# Side-chain replacements in a minibinder against an MmcQ/YjbR family protein

The target was a putative DNA-binding protein of the MmcQ/YjbR family.

Target sequence: MTDASSLPDSPLAGLRAYALTYPEAWEDHPWGETVVKVRQKIFVFLGRDGAAGCHVTVKLPRSAPFALDMANCAPTGYGLGRAGWITATFGAGEDVPLDLLRAWIKESYQAVAPKKLAARLDTQAATGGAGGEPTA

Starting binder sequence: MTLEEFKRLVEEGESVDLVGAMFVRKVKEGKSTKEVVAILKQFQSLIPEYSEELSRFIEEVEKQ

Predicted structure:
């Protein structure tokens, strides 16, 4: 069953699992959607988009200009784009750029989390993480 | 309906705009623009303290 380097077919499941590795990250399911929070603040939305598509919404204070150059990314509506929130939408069968989205989830966590928690990511990234994985 | 989750997230400290964006996306699943607008207008009468935000959400929905 296992394909070399392959993950399950659900890219949202992989992104959810990744987001939950961050310090004090926890998930909630308002209206059945998946969000991941730090303390009481959402840092990523992971949702299905009706007809077999999906969307990922993250806060990108640094990467928003780059993200907005991509066809499948738009400022999150209802005024949130001014705060740096971006929604990436993927249709059925569309490739999902998991490495990019994981980097965006990290940026979003850093933007949303209390500074002390975000600083632990720098320790993990800088040291190479010899057993220093964040715990949920 | 689902107003309780809207209120819970806002009362826990989340932005009304962020909660609203998530809520409107959910409401739009399988519904016409008219149906979504009617639901949002009902919410305006139930939580009038967020009426201005809900008006912006309605305007956004009607543009699509």
């Amino acid at each position: 069953m296992t394909d070399a380097s392959s993950l399950p077919d659900s890219p949202l499941a992989g992104l959810r699992a990744y987001a939950l590795t961050y310090p004090e990250a926890w998930e909630d399911h308002p209206w059945g959607e998946t969000v991941v929070k730090v303390r009481q603040k959402i840092f990523v939305f992971l949702g299905r988009d009706g007809a077999a598509g999906c969307h990922v919404t993250v806060k990108l204070p640094r990467s928003a200009p780059f993200a907005l150059d991509m066809a499948n990314c738009a400022p999150t509506g209802y005024g949130l784009g001014r705060a740096g929130w971006i929604t990436a939408t993927f249709g059925a069968g569309e490739d999902v750029p998991l490495d990019l989205l994981r980097a965006w989830i990290k940026e979003s966590y850093q933007a949303v989390a209390p500074k002390k928690l975000a600083a632990r990511l720098d320790t993990q990234a800088a040291t190479g993480g010899a057993g220093g994985e964040p715990t949920a | 309906m689902t107003l309780e989750e809207f209120k819970r997230l806002v009362e826990e400290g989340e932005s009304v705009d962020l909660v609203g964006a998530m809520f409107v996306r959910k409401v739009k699943e399988g519904k016409s623009t008219k149906e979504v607008v009617a639901i949002l207008k009902q919410f305006q009468s139930l939580i009038p303290e967020y009426s201005e935000e809900l008006s912006r959400f309605i305007e956004e929905v009607e543009k699509q």

All structures and outcomes below were computed rather than measured, and real binding may differ.

## Design 1: Glu5 to Tyr and Phe57 to Ala

This design ranked far lower than the starting binder, which remained the working design. In the binder's first helix, Glu5 had touched target Pro30 and Trp31 and hydrogen-bonded to the Trp31 backbone. Phe57, in the fourth helix, had rested against target Tyr78. The variant could not be placed reliably, so its contacts were unknown.

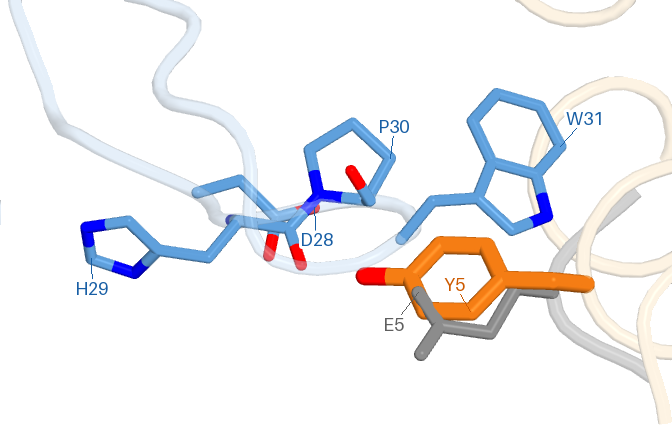
Glu5 to Tyr near target Pro30 and Trp31, with the old side chain gray, the new one orange and target residues blue. Here and below, any dashes link polar atoms that lie close in one sampled model; the text follows the consensus of the predictions, so the two can differ.

## Design 2: Arg8 to His and Arg56 to Met

The predicted effect was strongly negative, and no dependable binding mode emerged. Binder Arg8, in the first helix, had formed a salt bridge with target Asp28, which a shorter, mostly neutral histidine would probably not sustain. Binder Arg56 had no persistent target contact, although its replacement may also have mattered.

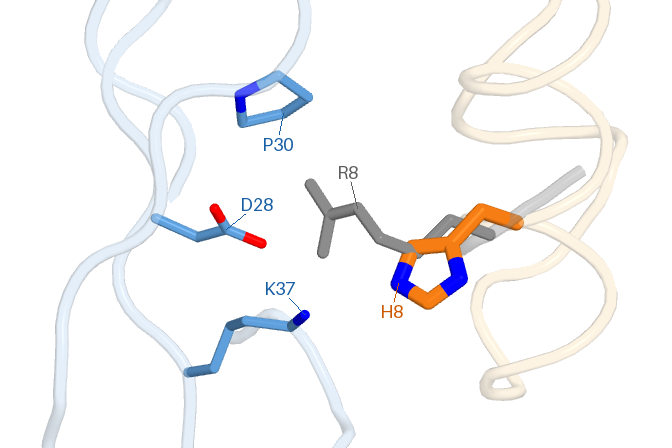
Arg8 to His, overlaid on the earlier pose, with target Asp28, Pro30 and Lys37.

## Design 3: Glu5 to Lys and Arg25 to Val

These replacements were predicted to be very harmful, and the binder's placement became uncertain. Lysine reversed the charge beside target Trp31. In the binder's second helix, valine removed the arginine that had paired with target Asp49 and lain against His55. Either change could have been responsible.

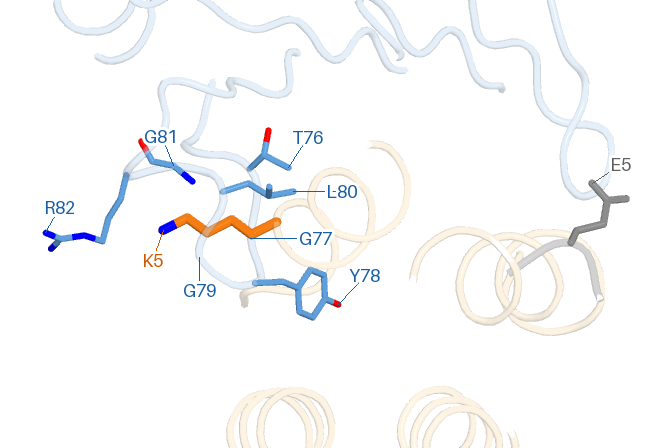
Glu5 to Lys, overlaid on the earlier pose, with target residues Thr76 through Arg82 drawn.

## Design 4: Glu5 to Asp and Glu60 to Asp

With both acidic side chains shortened, the binder ranked higher and became the working design. Asp5 kept the contacts with target Pro30 and Trp31, including the hydrogen bond, and Asp60 in the fourth helix still met target Tyr78. Binder Asp17 and Val19 gained contacts with target Tyr78 and Trp31, respectively, while binder Thr2 lost its backbone hydrogen bond. These mixed changes did not clearly explain the gain.

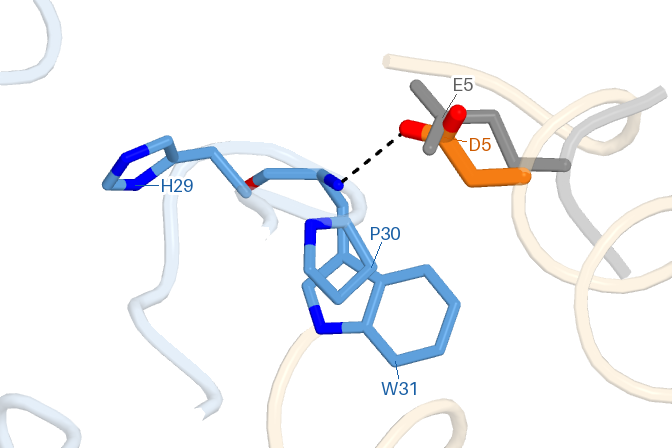
Glu5 to Asp beside target His29, Pro30 and Trp31.

## Design 5: Ala21 to Met and Val36 to Ile

The predicted effect was strongly positive, and both replacements were carried forward. In the second helix, Ala21 had reached only target Tyr78, whereas Met21 also lay against Phe45, Thr76 and Leu80. Its long, flexible side chain plausibly filled space on this largely hydrophobic surface. Position 36, in the third helix, had no lasting target contact before or after, but a contribution from Ile36 could not be excluded.

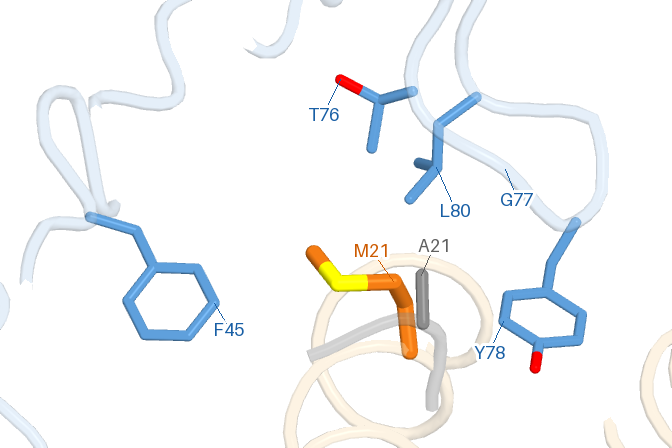
Ala21 to Met among target Phe45, Thr76, Tyr78 and Leu80.

## Design 6: Gly13 to Tyr and Leu18 to Val

By the score, this pair was far inferior to the new working design. Gly13, in the loop after the first helix, had made a backbone hydrogen bond to target Lys41. Tyr13 instead bonded to target Asp28 and touched Pro30, Lys37 and Ile42. In the second helix, Val18 met target Phe45 in place of Ile42, Leu80 and Trp85. Binder Thr2 and Asp5 also lost their hydrogen bonds to target Trp31, suggesting a wider disturbance.

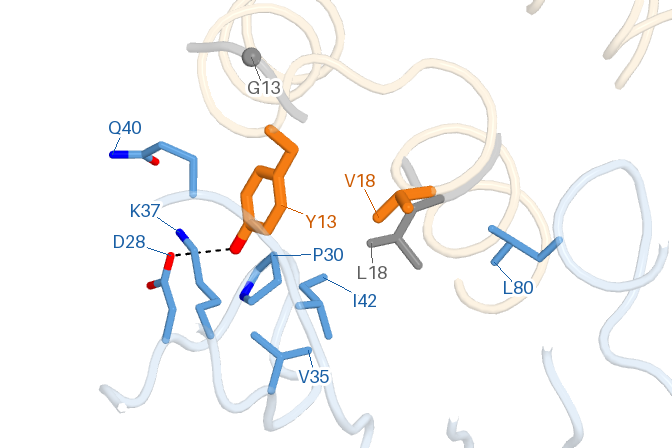
Gly13 to Tyr and Leu18 to Val, with the old binder overlaid on the new pose, near target Asp28, Lys37, Ile42 and Leu80.

## Design 7: Thr2 to Ala and Asp60 to Lys

Together these replacements were predicted to be helpful, and they entered the working design. Ala2 preserved the hydrogen bond to target Trp31, which used the binder's backbone and needed no hydroxyl group. Lys60 touched target Tyr78 as aspartate had, despite the opposite charge. Binder Val19 gained contact with target Trp31, but otherwise the contacts offered little explanation.

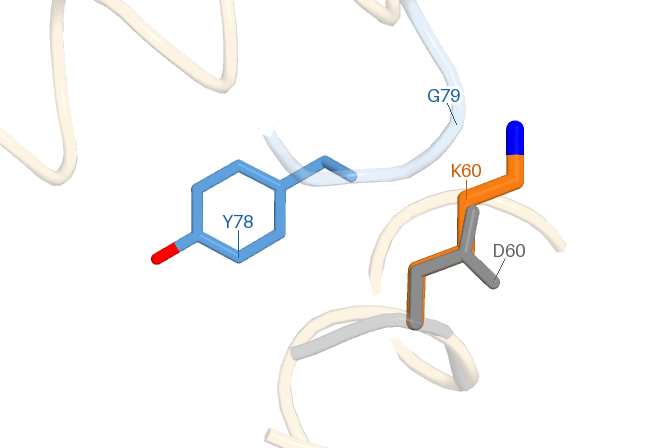
Asp60 to Lys beside target Tyr78 and Gly79.

## Design 8: Asp5 to Glu and Lys60 to Glu

Restoring both original glutamates gave a design that ranked far lower. Glu60 gained a salt bridge with target Arg82, but Glu5 lacked the hydrogen bond that aspartate had made to target Trp31, and binder Ala2 lost its own. Binder Glu14 and Leu18 also stopped packing against target Ile42. The new charge pair apparently did not compensate.

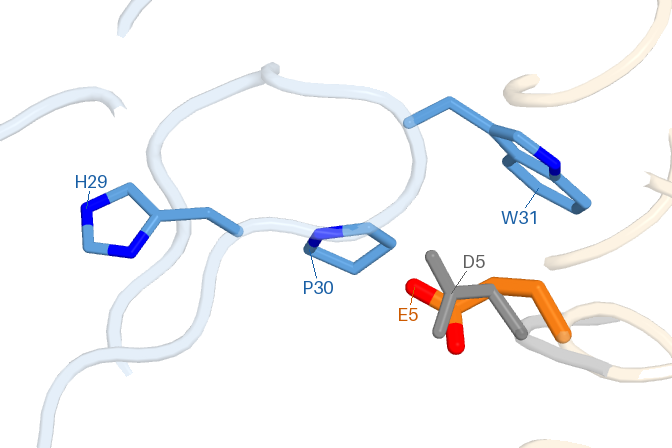
Asp5 to Glu beside target His29, Pro30 and Trp31.

## Design 9: Phe6 to Leu and Asp17 to Leu

The two leucines had a large negative predicted effect. Leu6 still touched target Trp31, though without an aromatic ring, and Leu17 in the second helix reached target Tyr78 as well as Leu80. Binder Arg25, however, lost its contact with target Phe45 and its salt bridge to Asp49, which may have outweighed the added hydrophobic contact.

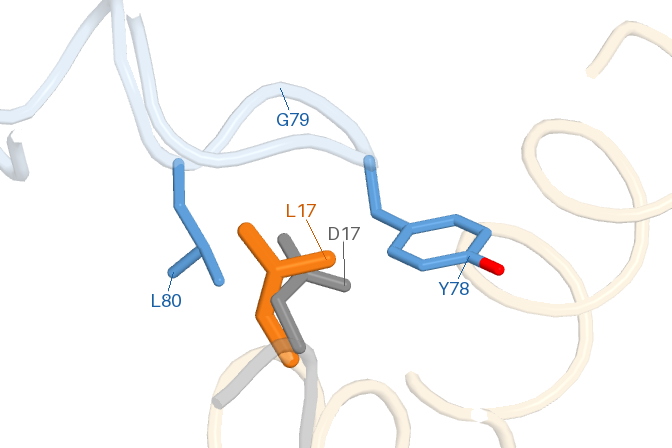
Asp17 to Leu near target Tyr78, Gly79 and Leu80.

## Design 10: Asp5 to Met and Glu14 to Lys

This variant was far inferior by the score and had no reliably modelled position. Methionine could not reproduce the polar interaction of Asp5 with the backbone of target Trp31. Lysine reversed the charge of the loop residue Glu14, which had hydrogen-bonded to the backbone of target Ile42. Both sites may need a hydrogen-bond acceptor.

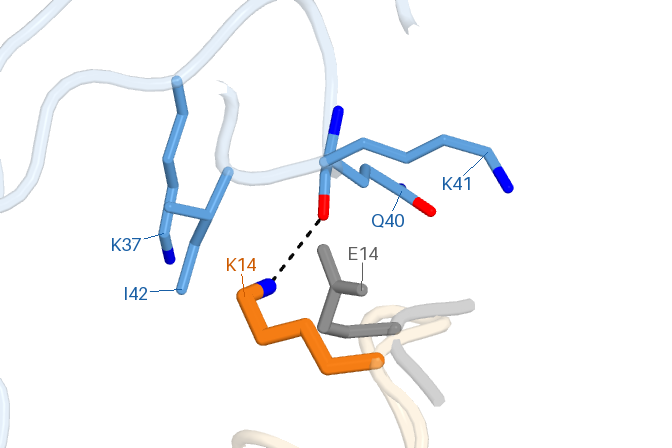
Glu14 to Lys with target Lys37, Gln40, Lys41 and Ile42.

## Design 11: Gly13 to Ala and Met22 to Gln

The design ranked far lower, and the binder shifted on the target. The backbone of Ala13 bonded to target Trp85 instead of Lys41, and neighbouring Glu14 lost its hold on target Ile42. In the second helix, Gln22 kept target Phe45 but exchanged Ile42 for Trp31. A less flexible loop or a polar amide on a hydrophobic surface could each have prompted the shift.

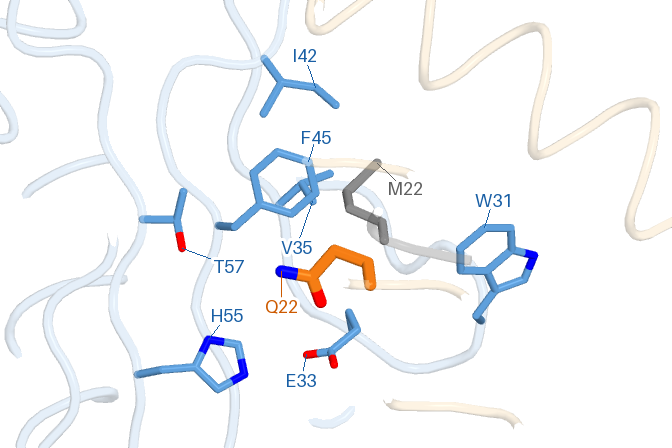
Met22 to Gln among target Trp31, Ile42 and Phe45.

## Design 12: Ala2 to Glu and Glu14 to Phe

This combination was predicted to be very harmful, and it yielded no trustworthy arrangement of the complex. Phenylalanine removed the carboxylate suited to the backbone of target Ile42, while glutamate added charge and bulk where the binder's backbone had met target Trp31. Their effects could not be separated.

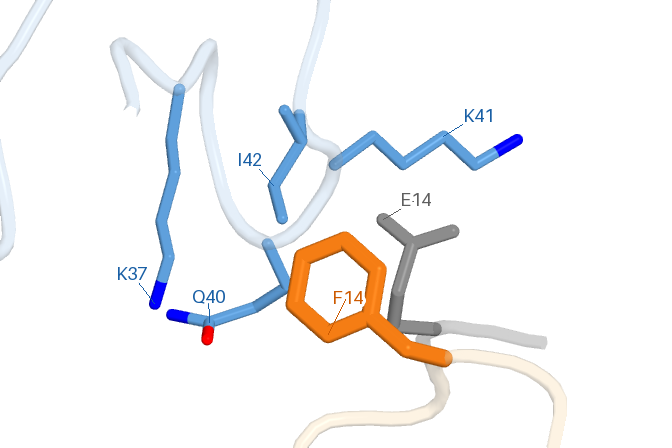
Glu14 to Phe with target Lys37, Gln40, Lys41 and Ile42.

## Design 13: Phe23 to Glu and Val24 to Phe

A strongly negative predicted effect followed these second-helix replacements, and the new contacts could not be assigned. Phe23 had leaned on target Trp31, so glutamate put a charge in place of an aromatic partner. Val24 had only grazed target Tyr78, and a large ring may not have fitted there.

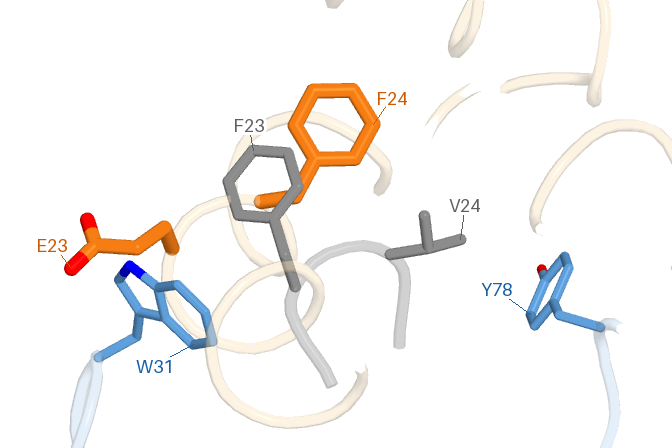
Phe23 to Glu and Val24 to Phe, overlaid on the earlier pose, with target Trp31 and Tyr78.

## Design 14: Ala2 to Gly and Asp5 to Glu

The pair ranked far below the working design. Gly2 retained the backbone hydrogen bond to target Trp31, whereas Glu5 touched target Pro30 and Trp31 without the bond that aspartate had made. That loss echoed design 8, although glycine may also have loosened the start of the helix.

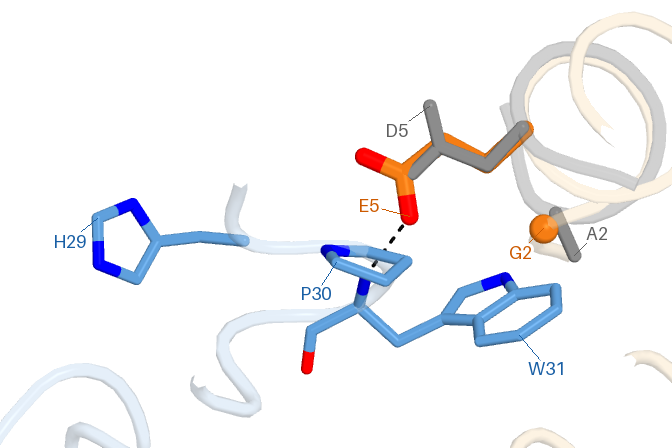
Asp5 to Glu and Ala2 to Gly beside target His29, Pro30 and Trp31.

## Design 15: Leu18 to Met and Phe23 to Val

Both positions stayed hydrophobic, yet the result was far inferior by the score. Met18 kept target Leu80 and Trp85 but traded Ile42 for Phe45, and the smaller Val23 still reached target Trp31. Binder Arg25 switched its salt bridge from target Asp49 to Glu33. Side-chain shape therefore seemed to matter as well as hydrophobicity.

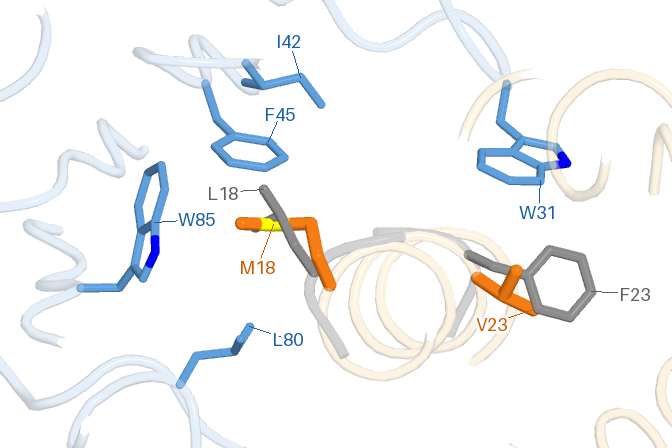
Leu18 to Met and Phe23 to Val with target Trp31, Ile42, Phe45, Leu80 and Trp85.

## Design 16: Ala2 to Thr and Leu18 to Ile

These modest changes were predicted to be very harmful. Thr2 kept the backbone bond to target Trp31. Ile18, like valine and methionine before it, contacted target Phe45 rather than Ile42, and binder Asp17 lost contact with target Leu80. Earlier working designs had carried Thr2, making the altered branching at position 18 the likelier cause, though it was not tested alone.

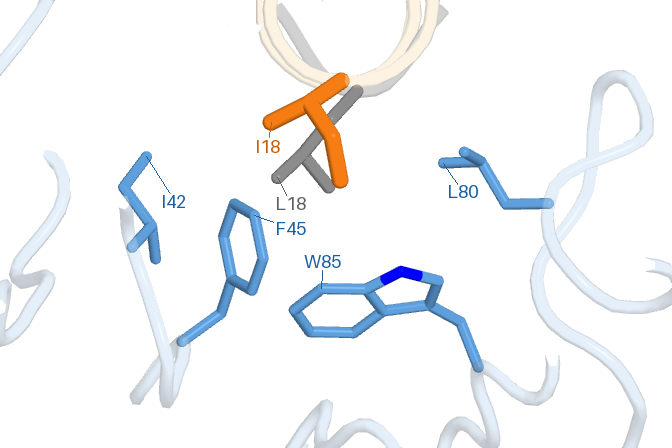
Leu18 to Ile among target Ile42, Phe45, Leu80 and Trp85.

## Design 17: Phe6 to Tyr and Leu9 to Ala

The predicted effect of this first-helix pair was strongly negative. Tyr6 stayed against target Trp31, but Ala9 lost leucine's contact with target Pro30, and the salt bridge from binder Glu12 to target Lys37 disappeared. Leu9 may have helped seat the helix, although the added hydroxyl on Tyr6 could also have been costly.

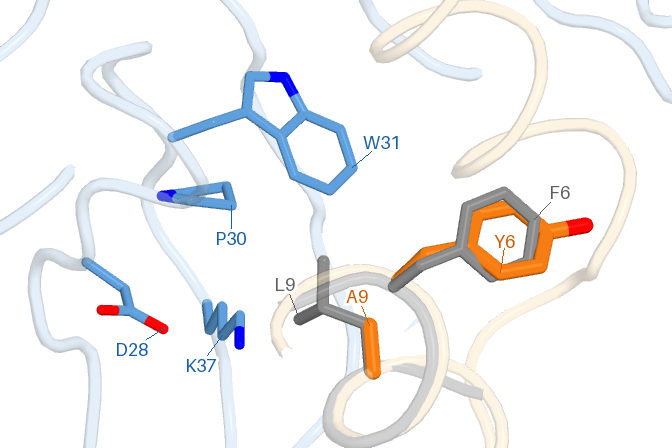
Leu9 to Ala and Phe6 to Tyr near target Asp28, Pro30, Trp31 and Lys37.

## Design 18: Asp5 to Glu and Asp17 to Glu

With both aspartates lengthened, the binder ranked far lower. Glu5 still touched target Trp31 but lost the hydrogen bond and the Pro30 contact, while Glu17 only brushed target Tyr78 and Leu80. Binder Ala2 also lost its hydrogen bond, and Arg25 its salt bridge. Because charge was unchanged, side-chain length was the probable cause.

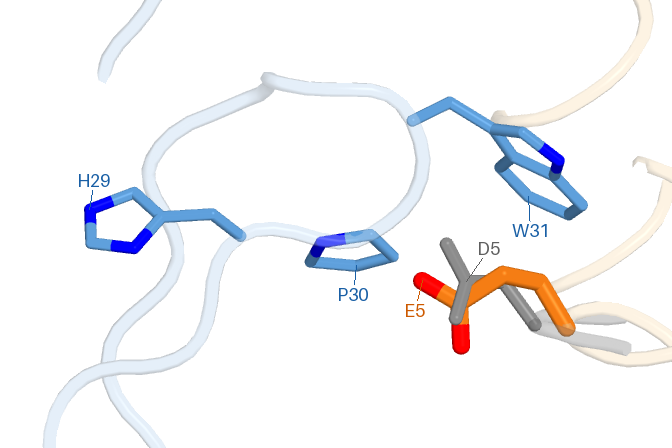
Asp5 to Glu with target His29, Pro30 and Trp31.

## The final design and what the predictions favored

Design 7 was the best overall and ranked far higher than the starting binder. It carried Thr2 to Ala, Glu5 to Asp, Ala21 to Met, Val36 to Ile and Glu60 to Lys.

Final binder sequence: MALEDFKRLVEEGESVDLVGMMFVRKVKEGKSTKEIVAILKQFQSLIPEYSEELSRFIEKVEKQ

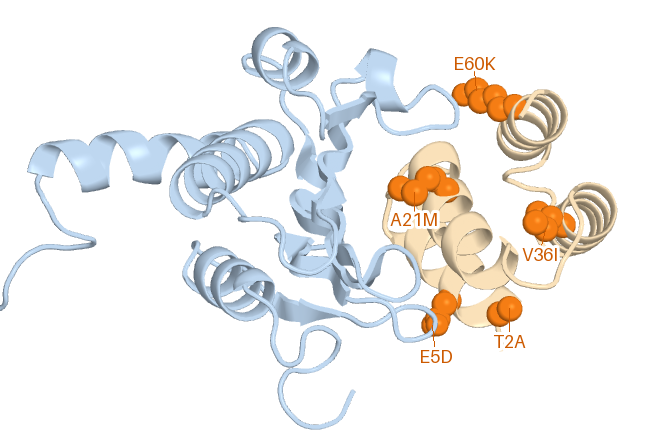
The final complex, with the target pale blue, the binder pale orange and side chains that differ from the start as orange spheres.

The predictions favored a binder that surrounded target Pro30 and Trp31 with aromatic Phe6 and Phe23, aliphatic Leu9 and Val19, and a short hydrogen-bond acceptor, Asp5. They also favored nonpolar Leu18, Met21 and Met22 across the surface formed by target Ile42, Phe45, Tyr78, Leu80 and Trp85. Binder Gly13 and Glu14 supplied hydrogen bonds to target Lys41 and Ile42, while binder Arg8, Glu12 and Arg25 paired with target Asp28, Lys37 and Asp49, respectively.

Because replacements always came in pairs, preferences at single positions remained inferences. Within that limit, the predictions argued against longer side chains at binder position 5, substitutes for Leu18, larger residues at position 13, loss of the acid at position 14, and removal of the salt bridges or of the hydrophobic side chains around target Pro30 and Trp31.